Student: A phenylalanine near the end of the target's chain sits among leucines and a tyrosine, forming a greasy patch on this restriction endonuclease from Bacilli. A helical minibinder lies across it.

The target is: MENQENYNASSFDDLISQINETAQDVQRERGTLFERLVLAYLKNEPTYKNLYKNVWLLKDVPSEFNISKKDLGVDLVAEQQNGDLVAIQAKFNKGKIGKSEINSFVAELGSTYYTRGLIIATVDEWNSNARATIDKNEKGIEIIGLSDFEMLPSK

The starting binder is: RRRRRRRRDDDEDDLETLLEGATKFIQRLERAAAASGGSSSEEDEEEEEALRIVLRALRRALARRR

Tutor: Every structure here, and every gain or loss in binding, comes from computation, with no measurement to confirm it.

Student: In the binder's second helix, Ile53 rests on the target's Leu146, Glu150 and that phenylalanine, Phe149. What does I53N do?

Tutor: This mutant is predicted to bind far more weakly than the start, with no reliable pose. A polar amide probably cannot replace hydrocarbon on that patch.

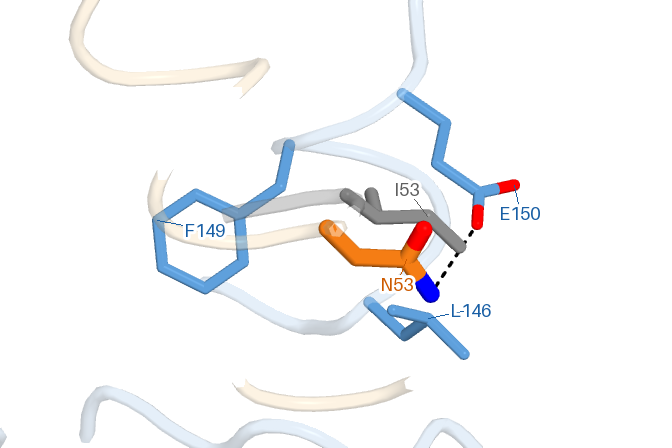
I53N beside Leu146, Phe149 and Glu150, with the old side chain gray, the new one orange and target residues blue. Only one of the repeated predictions is pictured each time, with dashes for its possible hydrogen bonds; a bond that most other predictions lack is treated as absent in the text.

Student: Ala22, in the first helix, touches the target's Leu33. And A22E?

Tutor: It scores far below the start, and its placement is uncertain. Glutamate likely forces bulk and charge against the leucine.

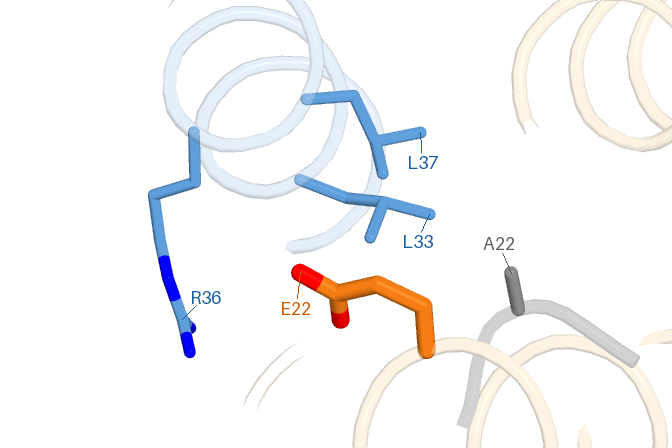
A22E near the target's Leu33, Arg36 and Leu37.

Student: Binder Glu47 pairs with Arg30 and touches Phe92 and Lys94, while Arg64 pairs with Glu45 and touches Pro46. What about E47R with R64Q?

Tutor: Expect a much weaker binder. Arg47 brings positive charge close to Arg30 and Lys94, and Gln64 trades its salt bridge for a hydrogen bond to Pro153's backbone. Repulsion is plausible, but neither mutation is isolated.

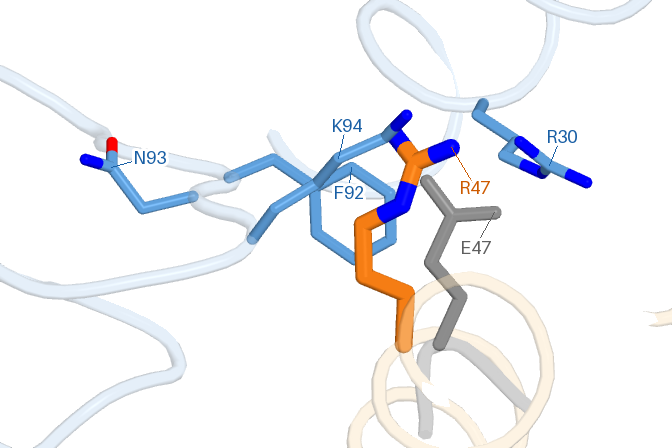
E47R with the target's Arg30, Phe92, Asn93 and Lys94.

Student: Binder Ala57 lies against Tyr41 and Phe149. How does A57M fare?

Tutor: It is predicted to destabilize the complex greatly, leaving no dependable pose. The rings may leave room for little beyond a methyl group.

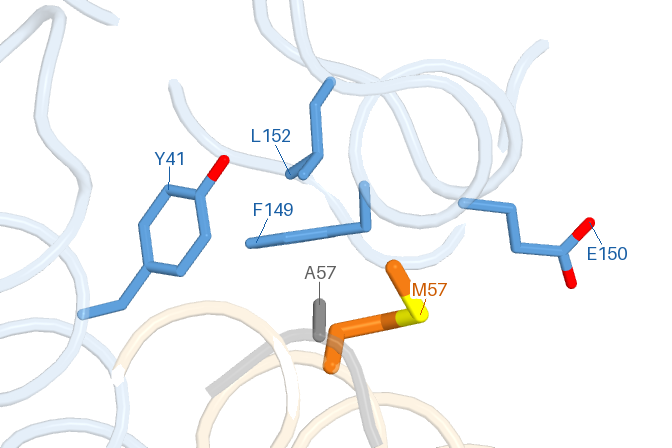
A57M among the target's Tyr41, Phe149, Glu150 and Leu152.

Student: Suppose A57R comes with E43K, where binder Glu43 touches Lys94?

Tutor: The pair badly underperforms the start in silico and cannot be placed with confidence. Crowding at 57 would fit both substitutions there, though Lys43 might also repel Lys94.

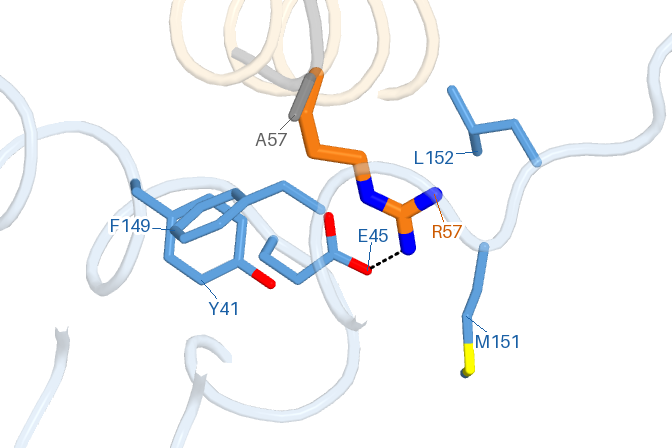
A57R near the target's Tyr41, Glu45, Phe149, Met151 and Leu152.

Student: Binder Leu58 sits on Ala40 and Tyr41. What happens with L58F?

Tutor: Predicted binding is much weaker, and no clear pose emerges. A rigid ring may not fit against that target helix.

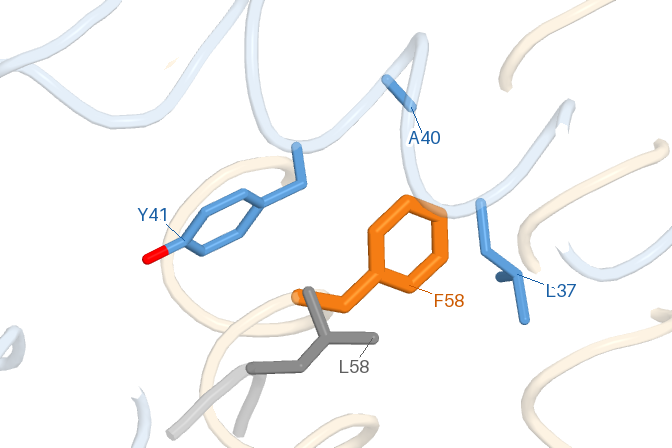
L58F beside the target's Leu37, Ala40 and Tyr41.

Student: And L58I, against the same two residues?

Tutor: It scores below the start. Ile58 adds Leu37, but binder Val54 loses Phe34, and binder Arg65 nears the like-charged Lys49. Shape seems to matter here, since isoleucine matches leucine in size but branches nearer the backbone.

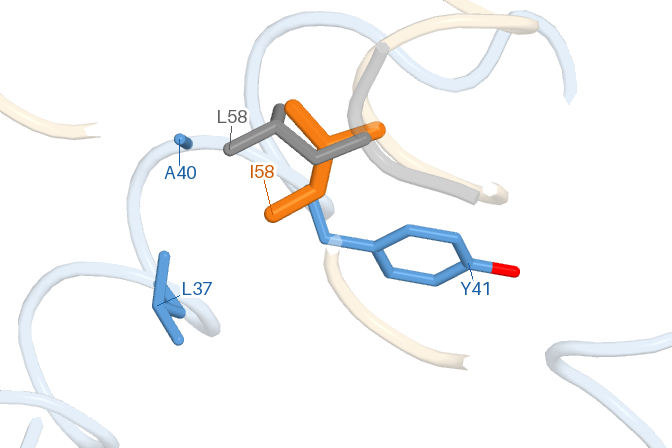
L58I beside the target's Leu37, Ala40 and Tyr41.

Student: What if E47Y and R64Y replace the binder's salt-bridge partners for Arg30 and Glu45?

Tutor: That is expected to be a weaker binder. Tyr47 lies against Arg30, Phe92, Asn93 and Lys94, and Tyr64 meets Pro153. Bulk or lost charge pairing could be responsible, at either position.

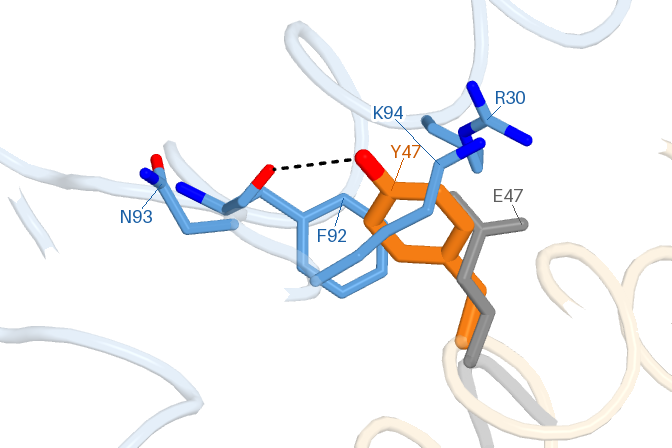
E47Y with the target's Arg30, Phe92, Asn93 and Lys94.

Student: And E47S alone, changing the glutamate that meets Arg30, Phe92 and Lys94?

Tutor: It is predicted to bind more tightly and becomes the running best. Ser47 touches only Phe92, so the salt bridge appears dispensable. A short side chain may let the helix settle more comfortably, which would also fit the arginine and tyrosine results.

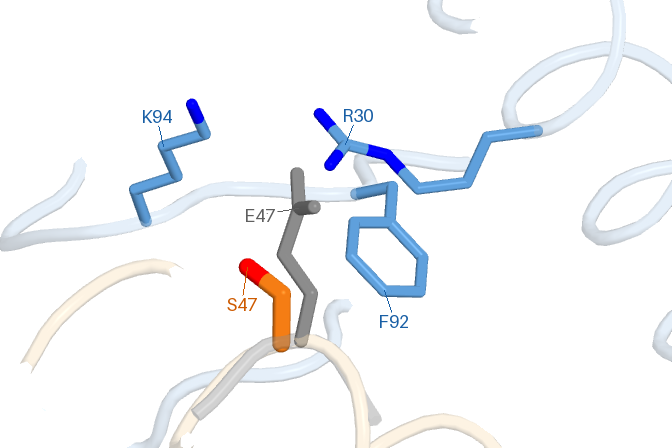
E47S near the target's Arg30, Phe92 and Lys94.

Student: With Ser47 kept, binder Gly21 has no regular contact and Asp44 pairs with Lys94. What do G21E and D44E do together?

Tutor: They outperform the running best in silico, and both carry forward. Glu21 forms a salt bridge with Arg36, Glu44 keeps the one with Lys94, and binder Arg65 gains contact with Asn44. The added charge pair may help, as may glutamate's greater liking for helices, but the credit cannot be divided.

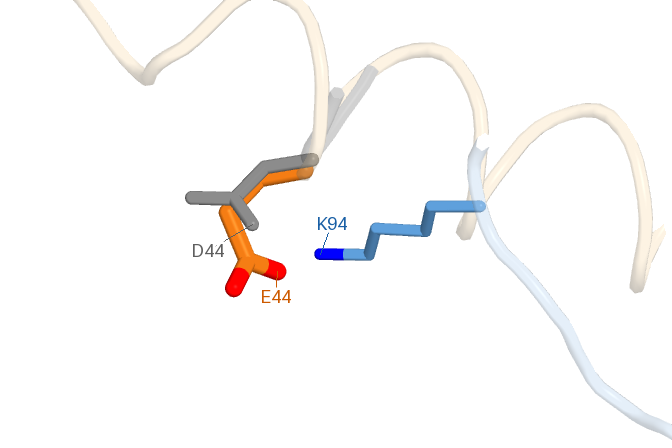
D44E beside the target's Lys94.

Student: Ser40, in a binder loop, has no lasting contact, and Ala50 touches Leu146. What of S40F with A50K?

Tutor: The mutant scores level with the running best and is not kept. Phe40 finds no steady partner. Lys50 reaches Phe92, Thr122 and Leu146 and hydrogen-bonds to the backbone of Asn93, Lys94 and Thr122. The cost of stripping water from lysine may offset those bonds.

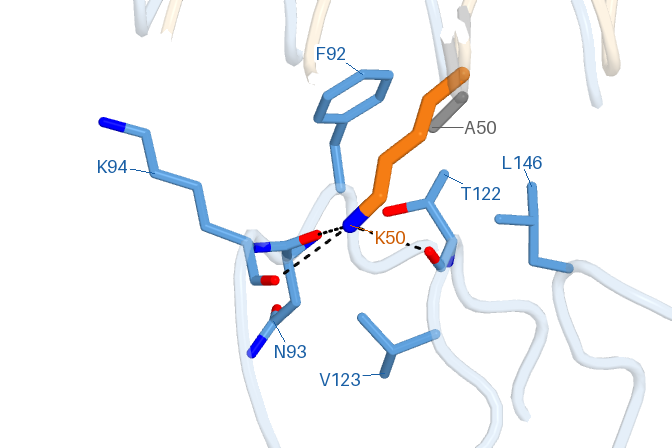
A50K among the target's Phe92, Asn93, Lys94, Thr122, Val123 and Leu146.

Student: Leu29, in the first helix, only grazes the target's Val26. How about L29V?

Tutor: Predicted binding is essentially unchanged, so leucine stays. Val29 brushes Val26 and Arg30, binder Glu44 and Glu48 pair with Arg30, and Ala22 loses Leu33. These shifts may cancel.

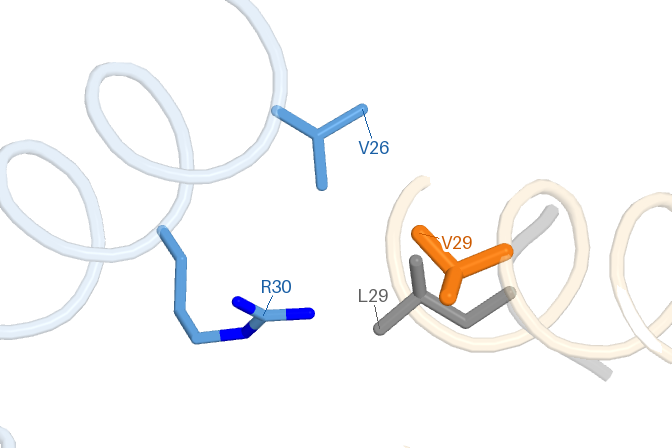
L29V near the target's Val26 and Arg30.

Student: Binder Leu18 leans on Arg36 and Leu37. And L18I?

Tutor: It underperforms the running best in silico. Ile18 keeps both neighbours and adds Leu33, so the contacts don't explain the loss. Perhaps isoleucine's branching suits the helix less.

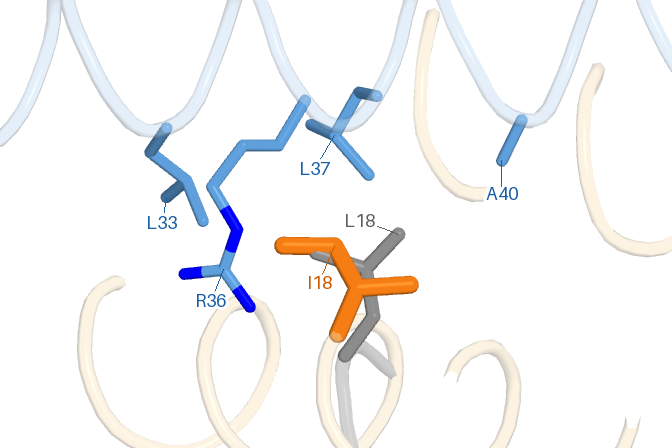
L18I with the target's Leu33, Arg36, Leu37 and Ala40.

Student: Next comes R4P, at a loop arginine with no steady target contact, plus A50K at the alanine touching Leu146.

Tutor: It scores about the same as the running best, which stands. Pro4 stays unengaged, and Lys50 makes the same backbone bonds as before. Lysine looks tolerated here, without evident benefit.

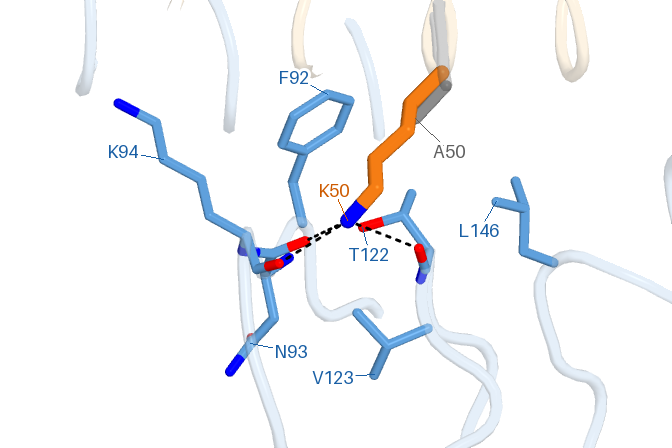
A50K among the target's Phe92, Asn93, Lys94, Thr122, Val123 and Leu146.

Student: Binder Arg60 skims Met151, and Ala61 touches Glu45. What about R60E with A61L?

Tutor: Predicted binding neither tightens nor weakens appreciably, and neither mutation is retained. Glu60 meets Leu152, and Leu61 spreads over Tyr41, Asn44, Glu45 and Leu152. However, binder Leu62 and Arg65 lose Asn44, and Arg64 loses its salt bridge, suggesting an even trade.

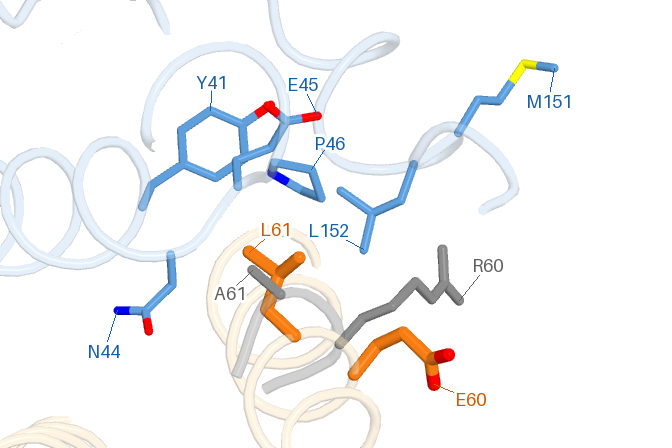
A61L and R60E near the target's Tyr41, Asn44, Glu45, Pro46, Met151 and Leu152.

Student: And E44L with A61I, where binder Glu44 pairs with Lys94 and Ala61 touches Glu45?

Tutor: That is predicted to destabilize the complex relative to the running best. Leu44 has no regular contact. Ile61 touches Tyr41, Asn44 and Glu45, while Val54 loses Phe34 and Arg64 loses its salt bridge. The missing Lys94 pairing may hurt, but isoleucine could share the blame.

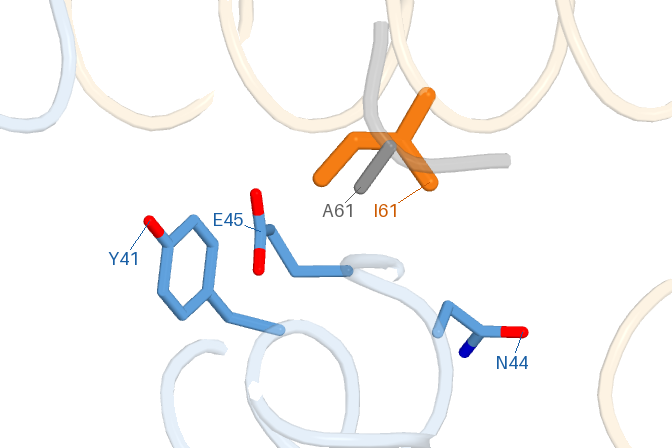
A61I beside the target's Tyr41, Asn44 and Glu45.

Student: Which design comes out best overall?

Tutor: The one carrying G21E, D44E and E47S. It is expected to be a much stronger binder than the start, and its modelled interface is confident.

Its sequence is: RRRRRRRRDDDEDDLETLLEEATKFIQRLERAAAASGGSSSEEEEESEEALRIVLRALRRALARRR

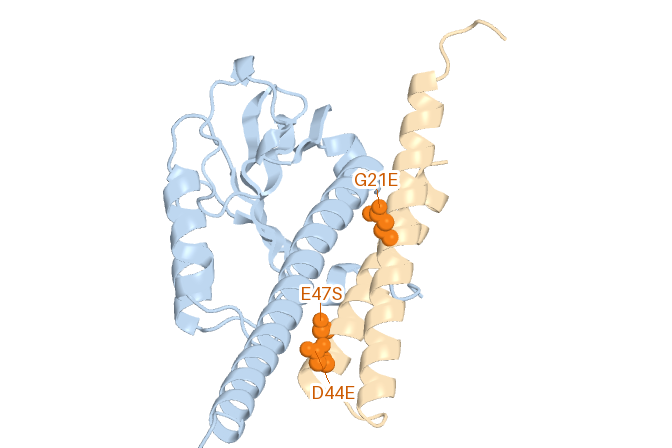
The final complex, with the target pale blue, the binder pale orange and side chains differing from the start as orange spheres.

Student: So what does this target want from a binder?

Tutor: The predictions favor a close-fitting hydrophobic core. Binder Ile53, Val54, Ala57 and Leu58 cover the target's Phe149, Leu146, Tyr41 and Leu37, while Leu18, Ala22 and Phe25 cover the stretch from Val26 to Leu37. Val54 and Phe25 are never varied, so their role rests on contacts alone.

At the rim, the predictions favor a small residue at 47 and glutamates at 21 and 44, facing Arg36 and Lys94. Positions 29 and 50 seem more forgiving. Avoid larger side chains at 22 and 57, a polar one at 53, isoleucine at 18 or 58, phenylalanine at 58, and probably added positive charge near Arg30 and Lys94.